# Antibody Fv designs against a Vibrio ANR family transcriptional regulator

The starting design was an antibody Fv that sat across the helices of an ANR family transcriptional regulator from Vibrio, using loops from both its heavy chain (HC) and light chain (LC). Nothing here was measured: all structures and outcomes came from computational prediction.

Target sequence, possibly one domain of the protein: MNTIQVNYLELAQKACESERESHWFQASEYWRAAFNVAATTANQNWAVCRAEYCRARAGMRLSVKREQNESF

Starting design: VH: QVQLVQSGAEVKKPGASVKVSCKASGYTFPDYFINWVRQAPGQGLEWMGWIFPVFGVTNYAQKVQGRVTMTADTSTSTAYMDLRSLRSDDTAVYYCARGGGSGGGGSFSSMHVWGQGTTVTVSS VL: DIVMTQTPLSLSVTPGQPASISCKSSQSLLDRFGINYLYWYLQKPGQPPQLLIYEASNRFSGVPDRFSGSGSGTDFTLKISRVEAEDVGIYYCMQDRLFLITFGQGTKVEIK

In silico complex, binder last:
Amino acid sequence: MNTIQVNYLELAQKACESERESHWFQASEYWRAAFNVAATTANQNWAVCRAEYCRARAGMRLSVKREQNESF
Amino acid sequence: QVQLVQSGAEVKKPGASVKVSCKASGYTFPDYFINWVRQAPGQGLEWMGWIFPVFGVTNYAQKVQGRVTMTADTSTSTAYMDLRSLRSDDTAVYYCARGGGSGGGGSFSSMHVWGQGTTVTVSS
Amino acid sequence: DIVMTQTPLSLSVTPGQPASISCKSSQSLLDRFGINYLYWYLQKPGQPPQLLIYEASNRFSGVPDRFSGSGSGTDFTLKISRVEAEDVGIYYCMQDRLFLITFGQGTKVEIK
């Protein structure tokens, strides 16, 4: 069975879906994987910027949940 | 509980290949990276690469590029590391470790769940 | 790519005394949101590594408060305020800034 090479668009689509669902940590991981398979500098820059944003949002969501006893 | 259970010890001759398995349980296996890290006797930790199981995307350390293949079988929640053209300096304990990603946790990228290790001995 | 350099490589400590381990990276591990992609691990004899500190300064769940991490950018420090017998082992710093992982050489901590 041939291993299907995953390209940037598939990972970026999963990342975007995770962002829309506010699954920020998962989104950051998909963007980090997308960065590693990106063929262009533009896609690499976009992916790393989104990964960092999502990582920061994941930390903020966790912090809010612990303080307020409520989650999104 | 999240667990990674690895296959047993292997003894190989130079030039052979070894395939180490890492069976995951307690989480959604396809959605988390699996890292492979080895440690030669008396030496430090050496990262070999990672695999993202849902898409089979891999990234290998330069030192092992061309000799290693990492795969995953999502139906059995098992990751594999296949190292070819073995040399005596490949003698090491091989670990699998899950990348971060516990739901809502702060340690997203860290390897906090490790397999027990698989000893691979390459000798003539 | 990113080289992680630990000092010292070996440390012999009287029980109850402090210990300090330095880790320097060849490139900044800090992102634009203030996250340092720096981690500390302890490998006790005969065991796989265990996570102590994530993102430079946060103790992982269950890690005693005598362990603390500090630093930012390229210079990081792990401190053990009072070394106990169970703290012996090899300490590693690790980075995954761009999802390419590298470890420091390790610092062996032993009781004298």
């Amino acid at each position: 069975m041939n291993t299907i090479q995953v390209n940037y668009l598939e990972l970026a689509q999963k990342a975007c879906e995770s962002e829309r669902e506010s699954h920020w940590f998962q989104a950051s991981e998909y963007w980090r994987a997308a960065f590693n398979v990106a063929a262009t500098t533009a896609n690499q820059n976009w992916a790393v910027c989104r990964a960092e944003y999502c990582r920061a949002r994941a930390g903020m969501r966790l912090s809010v949940k612990r303080e307020q006893n409520e989650s999104f | 509980q999240v667990q990674l259970v690895q296959s047993g010890a292997e003894v190989k001759k130079p030039g052979a290949s070894v395939k180490v398995s890492c069976k995951a349980s307690g989480y959604t296996f396809p959605d988390y990276f699996i890292n492979w890290v080895r440690q030669a006797p008396g030496q430090g930790l050496e990262w070999m690469g990672w695999i993202f199981p849902v898409f089979g995307v891999t990234n290998y350390a330069q030192k092992v590029q061309g000799r290693v293949t990492m795969t995953a079988d999502t139906s059995t929640s098992t990751a594999y590391m296949d190292l070819r053209s073995l040399r005596s300096d490949d003698t090491a304990v091989y670990y699998c470790a899950r990348g971060g990603g516990s739901g809502g946790g702060g340690s997203f990228s860290s390897m906090h769940v490790w397999g027990q290790g698989t000893t691979v001995t390459v000798s003539s | 790519d990113i080289v992680m350099t630990q000092t010292p490589l070996s440390l012999s400590v009287t029980p109850g005394q402090p210990a300090s381990i330095s880790c320097k990276s060849s490139q900044s591990l800090l992102d634009r949101f203030g996250i340092n992609y720096l981690y500390w691990y302890l490998q006790k004899p005969g065991q796989p590594p265990q996570l102590l500190i994530y993102e430079a300064s946060n103790r992982f769940s269950g890690v005693p408060d005598r362990f603390s991490g500090s630093g930012s950018g390229t210079d990081f420090t792990l401190k053990i305020s009072r070394v106990e017998a169970e703290d012996v082992g090899i300490y590693y710093c690790m980075q995954d800034r761009l999802f390419l992982i590298t470890f420091g050489q390790g610092t062996k901590v032993e009781i004298k």

Binder residues are marked HC or LC and numbered sequentially along each chain, not by an antibody scheme.

The HC contacts were aromatic. HC F33 lay against target E29 and A33, HC W50 against target N36, HC F52 and F55 around target L11, and HC F108 against target F25 and A58. The LC contacts were more polar: LC D96 and E55 formed salt bridges with target R32 and R55, respectively, while LC R32 and R97 paired with target E52.

Each candidate was made by swapping residues in the template, the best design up to that point, and was compared with it.

## Candidates

1. LC Y37E + LC F99T outperformed the starting design in silico and became the template. LC Y37 had rested against target R55; the glutamate kept that contact and formed salt bridges with target R32 and R55. LC T99 stayed against target R32, like the phenylalanine, and added a hydrogen bond to target N36. The pose shifted, with HC D31 gaining hydrogen bonds to target Q26 and Y30 and LC D96 losing its backbone hydrogen bond to target R32. An acid plausibly suited the neighboring arginines, though neither swap was tested alone.

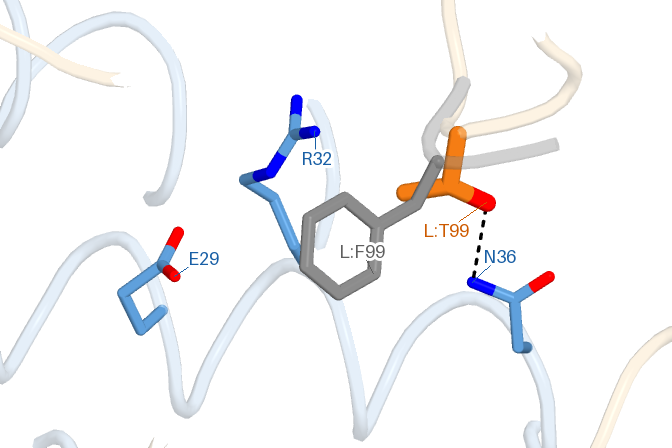
LC F99T, with the old side chain in gray, the new one in orange and target E29, R32 and N36 in blue. Each close-up shows one of several predicted models, with close polar atoms joined by dashes; the discussion ignores those that don't recur across predictions.

2. HC F33M + HC V57P underperformed in silico. The HC F33 ring had spanned target E29, R32 and A33, whereas methionine reached only the alanine. In CDR-H2, proline traded the valine's contact with target V37 for one with target L11. Either the lost ring or the constrained backbone could have been responsible.

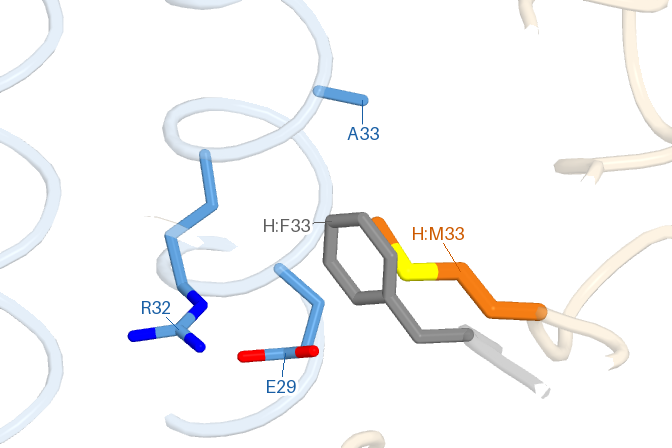
HC F33M beside target E29, R32 and A33.

3. With HC S109T + LC D96K, the candidate underperformed by a wide margin, and could not be placed reliably on the target. HC S109 had made no consistent contact, but LC D96 in CDR-L3 had formed a salt bridge with target R32. A lysine facing that arginine would be expected to repel it, making the charge reversal the likelier cause.

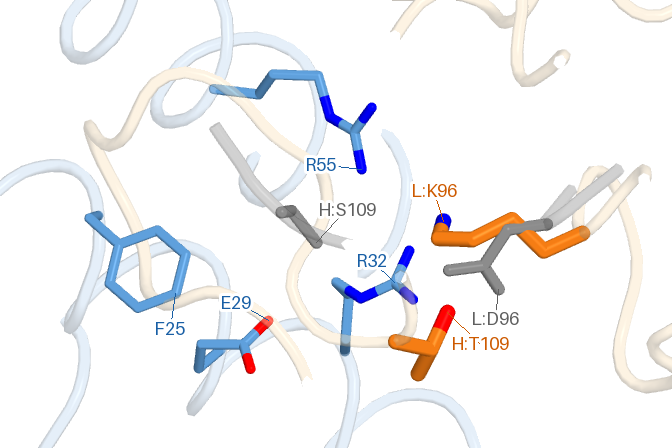
LC D96K + HC S109T, laid onto the earlier design's pose, with target F25, E29, R32 and R55.

4. HC F33M + LC R32I heavily underperformed the template. Its position was too uncertain for new contacts to be read. The swaps removed both the ring over target E29, R32 and A33 and the CDR-L1 arginine that had touched target C49 and paired with target E52. Isoleucine cannot form that salt bridge, so both chains may have lost an anchor at once.

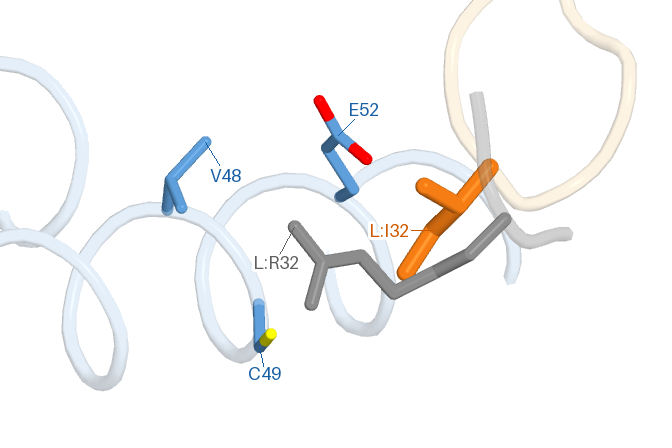
LC R32I near target V48, C49 and E52.

5. The CDR-H3 swaps HC G101L + HC F108K underperformed badly in silico. Leucine only grazed target F25, as glycine had. HC F108 had lain against target F25, R55 and A58, and lysine kept only the last of these. Replacing an aromatic ring with a positive charge near target R55 was probably unfavorable, although losing the glycine might also have strained the loop.

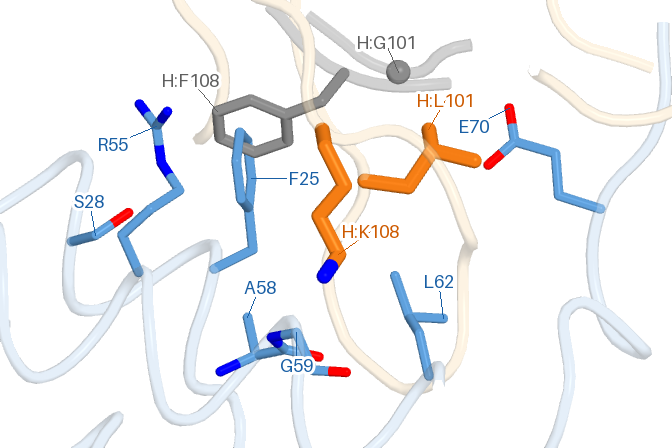
HC F108K + HC G101L among target residues including F25, R55, A58 and L62.

6. HC F33Y + LC T99F underperformed by a large margin. Tyrosine stayed against target E29 and R32 and hydrogen-bonded to the backbone of target E29 and A33. The restored LC F99 met target R32, F35 and V48 but gave up threonine's hydrogen bond to target N36. Elsewhere, HC D31 lost its hydrogen bond to target Y30, and HC F52 left target L11. The bulkier residues may have gained local contacts at the expense of the wider fit.

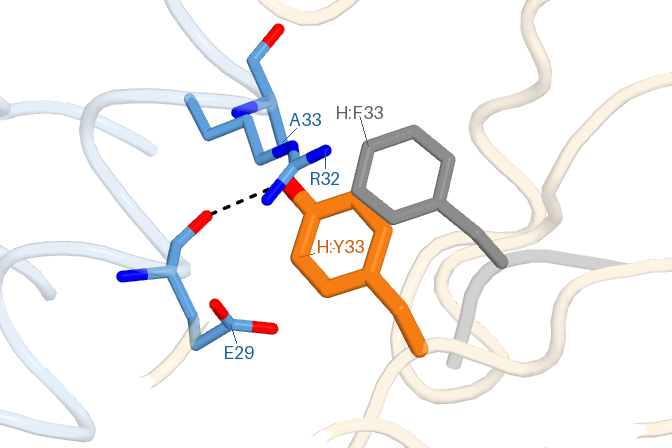
HC F33Y with target E29, R32 and A33.

7. HC Y32F + HC G99R outperformed the template in silico, and both swaps were carried forward. HC position 32 lay against target F25 with or without its hydroxyl. HC G99 had made no lasting contact, while the arginine reached from CDR-H3 to form a salt bridge with target E29 and lie along target R32. LC D96 also regained its backbone hydrogen bond to target R32. The new charge pair seemed the likeliest source of the gain, despite bringing a positive charge close to target R32 and R55, but it was not isolated.

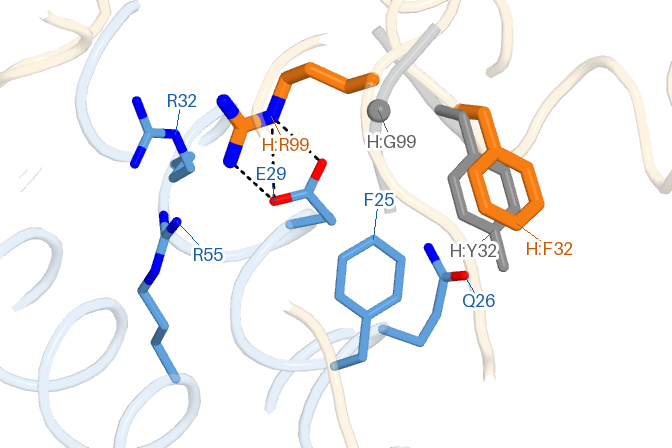
HC G99R + HC Y32F with target F25, Q26, E29, R32 and R55.

8. HC G103D + LC F33Y roughly matched the template, which was kept. Neither glycine nor aspartate at HC 103 engaged the target consistently. In CDR-L1, tyrosine covered target E52, Y53 and A56 just as phenylalanine had, suggesting that either ring suited this patch. HC S109 gained a hydrogen bond to target R55, while HC F33 lost contact with target R32.

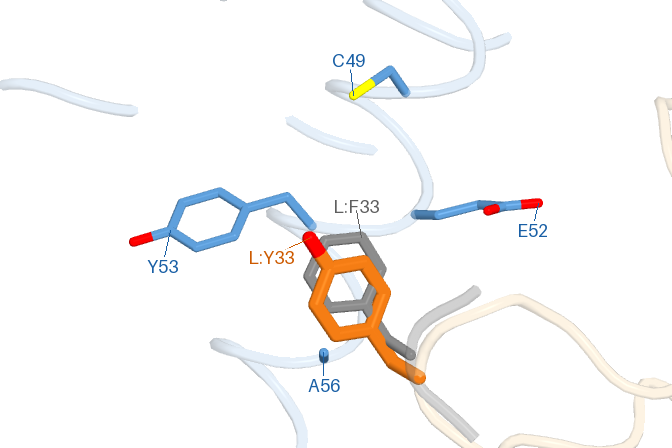
LC F33Y against target C49, E52, Y53 and A56.

9. HC S109G + LC F33Y came out level in silico and was not kept. The tyrosine again preserved the ring's contacts, and glycine only brushed target R55 from a position that had been out of steady contact. HC R99 settled against target E29 while LC L98 left target F35 and V48, changes that may have offset each other.

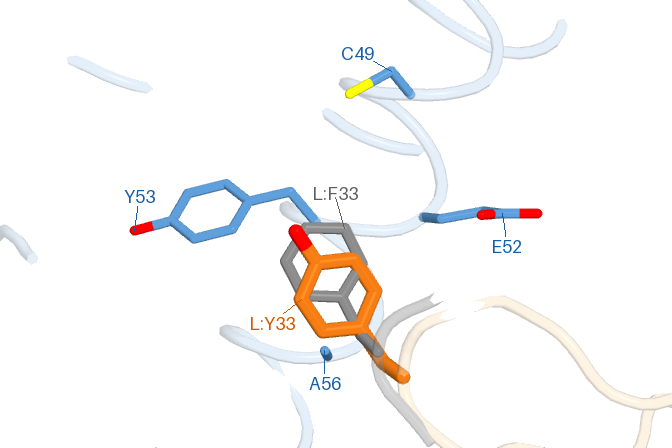
LC F33Y and the surrounding target C49, E52, Y53 and A56.

10. The candidate with HC S107N + LC T99V performed on a par with the template and did not replace it. HC S107 had rested on target F25, whereas asparagine only skimmed target F25 and L62. Valine exchanged threonine's contact with target R32 for target F35 and N36. The hydroxyl at LC 99 therefore appeared dispensable in this template.

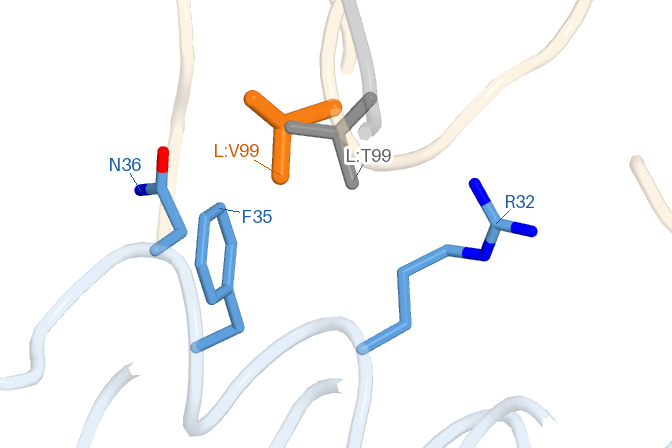
LC T99V beside target R32, F35 and N36.

11. HC F33N + LC I35M underperformed in silico. Asparagine scarcely reached target E29, where the ring had covered target E29, R32 and A33. Methionine reduced isoleucine's contact with target R55 and A56 to a light touch on the alanine. HC F52 also came away from target L11. Looser packing was the probable cause, and either swap could have contributed.

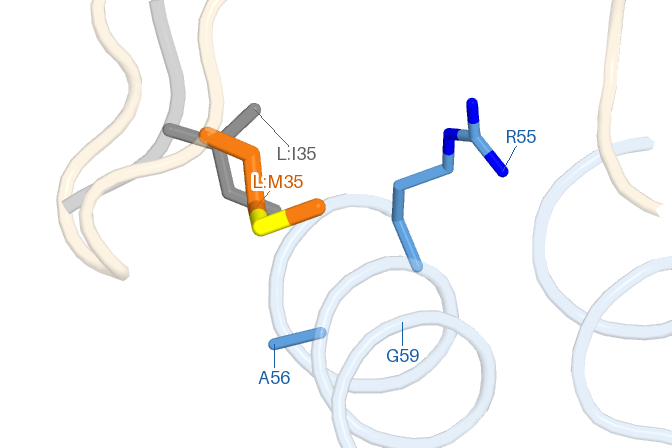
LC I35M near target R55, A56 and G59.

12. LC D31G + LC R97H made little difference, so the template stood. Glycine removed an acid that had sat close to the like-charged target E52, while histidine gave up the arginine's salt bridge to that same residue. Relief of repulsion may have balanced the lost attraction. The salt bridge between LC E37 and target R32 also disappeared without an evident net cost.

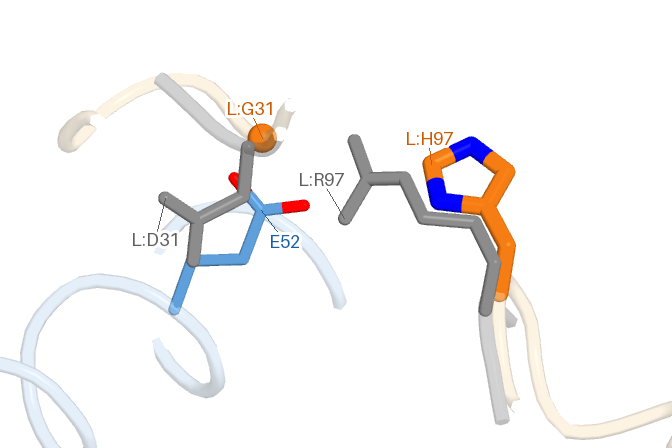
LC D31G + LC R97H around target E52.

13. With HC G105N + LC Y39F, performance in silico was about unchanged, and neither swap was kept. HC 105 remained at the fringe of the interface near target A58. LC F39 lacked tyrosine's hydrogen bond to target R55 and made only glancing contact. That bond may have mattered little because LC E37 and E55 already paired with the arginine.

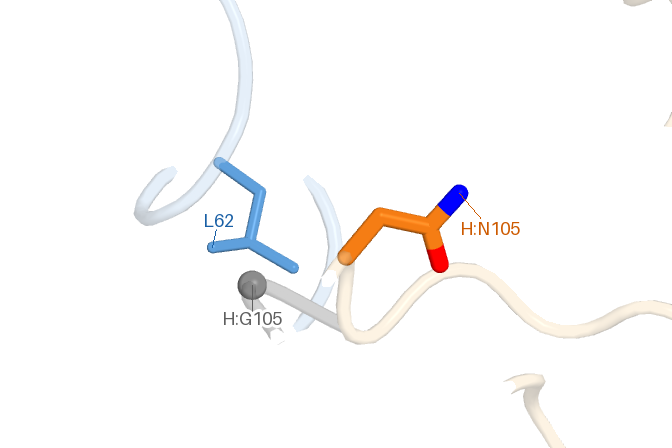
HC G105N next to target L62.

14. HC F33W + HC G100A underperformed the template. Alanine made firmer contact with target F25 than glycine had. Tryptophan retained target R32 and A33 but lost target E29, and HC F52 separated from target L11. The larger ring may have fitted poorly enough to disturb its neighbors.

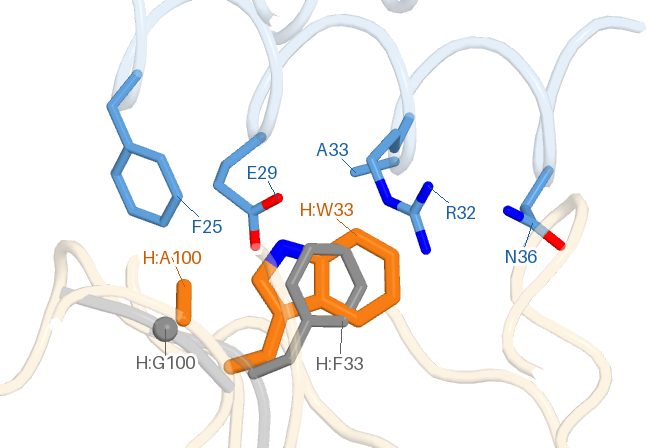
HC F33W + HC G100A with target F25, E29, R32, A33 and N36.

15. HC F33W + LC R32S underperformed in silico, and the pose shifted. Tryptophan again missed target E29. Serine replaced the arginine's salt bridge to target E52 with hydrogen bonds and no longer reached target C49. The repeated loss with tryptophan cast suspicion on that swap, though the missing charge pair could also have counted.

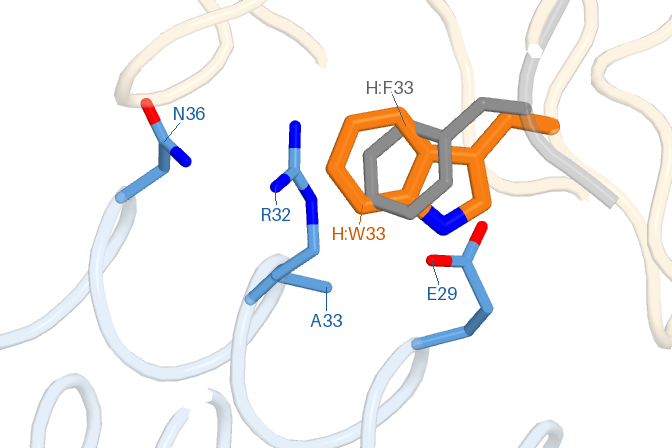
HC F33W beside target E29, R32, A33 and N36.

16. HC V54L + HC S102D outperformed the template in silico and replaced it. In CDR-H2, valine had only skirted target L11, K14 and Y30, while the longer leucine settled against target K14, plausibly along its hydrocarbon stem. HC F55 exchanged that lysine for target N7, and LC L98 lost contact with target F35. HC 102 made no stable contact before or after. The contacts thus pointed to leucine, although a longer-range effect of the aspartate could not be excluded.

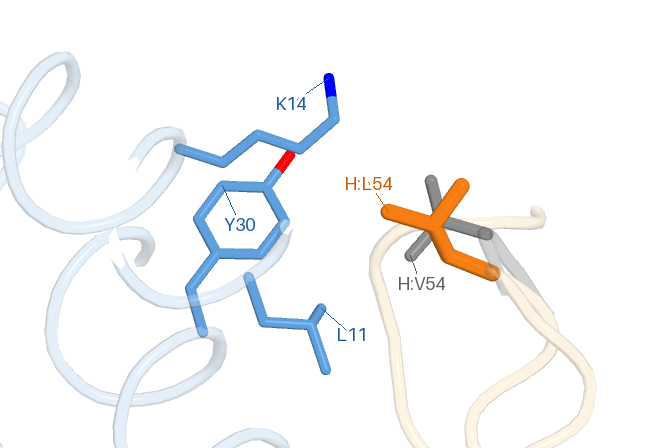
HC V54L with target L11, K14 and Y30.

17. HC F32H + HC S109G ran about even with the template and was not carried forward. Histidine left target F25, where phenylalanine had rested, and lightly touched target Q26. Glycine made faint contact with target F25 and R55 where serine had made no steady one. A new backbone hydrogen bond from HC F108 to target R55 may have made up for the lost ring contact.

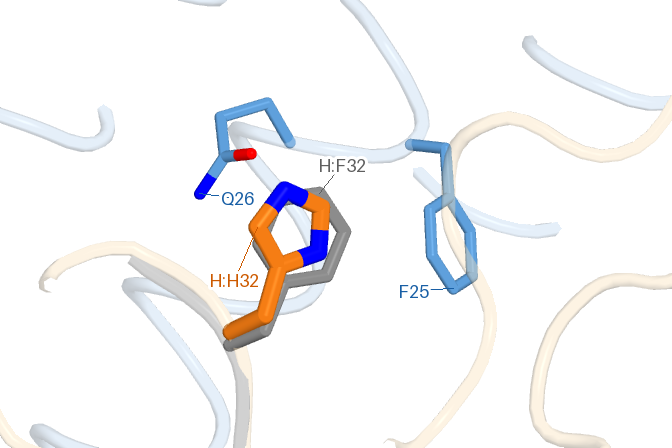
HC F32H near target F25 and Q26.

18. HC G104D + HC G105T was comparable in silico, leaving the template in place. Aspartate came just within reach of target R61 and K65 without forming a salt bridge, and threonine grazed target L62 as glycine had. This stretch of CDR-H3 was probably too peripheral for these swaps to matter.

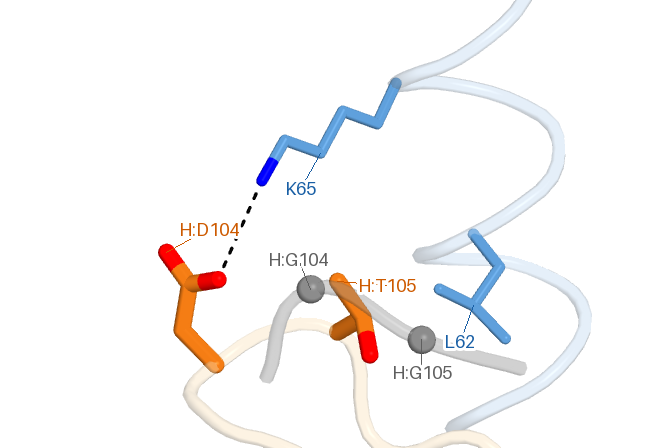
HC G104D + HC G105T, with the old binder laid onto the new pose, beside target L62 and K65.

## Final design

Candidate 16 was the best overall. It carried HC Y32F + HC V54L + HC G99R + HC S102D + LC Y37E + LC F99T, far outperformed the starting design in silico, and had a confidently predicted interface.

Final sequences: VH: QVQLVQSGAEVKKPGASVKVSCKASGYTFPDFFINWVRQAPGQGLEWMGWIFPLFGVTNYAQKVQGRVTMTADTSTSTAYMDLRSLRSDDTAVYYCARRGGDGGGGSFSSMHVWGQGTTVTVSS VL: DIVMTQTPLSLSVTPGQPASISCKSSQSLLDRFGINELYWYLQKPGQPPQLLIYEASNRFSGVPDRFSGSGSGTDFTLKISRVEAEDVGIYYCMQDRLTLITFGQGTKVEIK

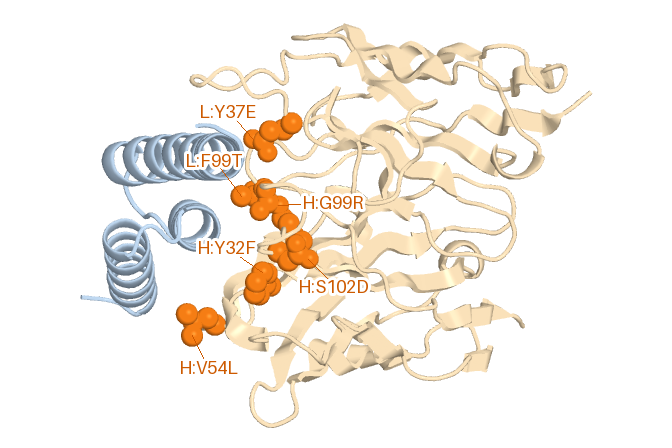
The whole final complex, with the target in pale blue, the binder in pale orange and side chains that differ from the start as orange spheres.

## What the predictions favored

The predictions favored a binder that met the target's charged residues with opposite charges: acids at LC 37, 55 and 96 facing target R32 and R55, an arginine at HC 99 for target E29, and an arginine at LC 32 for target E52. Because swaps came in pairs, each position's share remained an inference.

Around those charges, they favored closely fitting side chains. These were phenylalanine at HC 33 over target E29, R32 and A33, aromatic rings at HC 52 and 55 around target L11, and leucine at HC 54 against target K14. Either phenylalanine or tyrosine served at LC 33, and either threonine or valine at LC 99.

The most consistent warning was against replacing HC F33, since candidates with methionine, tyrosine, asparagine or tryptophan there all underperformed. The predictions also argued against lysine at LC 96 or HC 108, near the target's arginines, and against removing LC R32. Swaps at HC 103 to 105, on the edge of the interface, were tolerated but brought no predicted gain.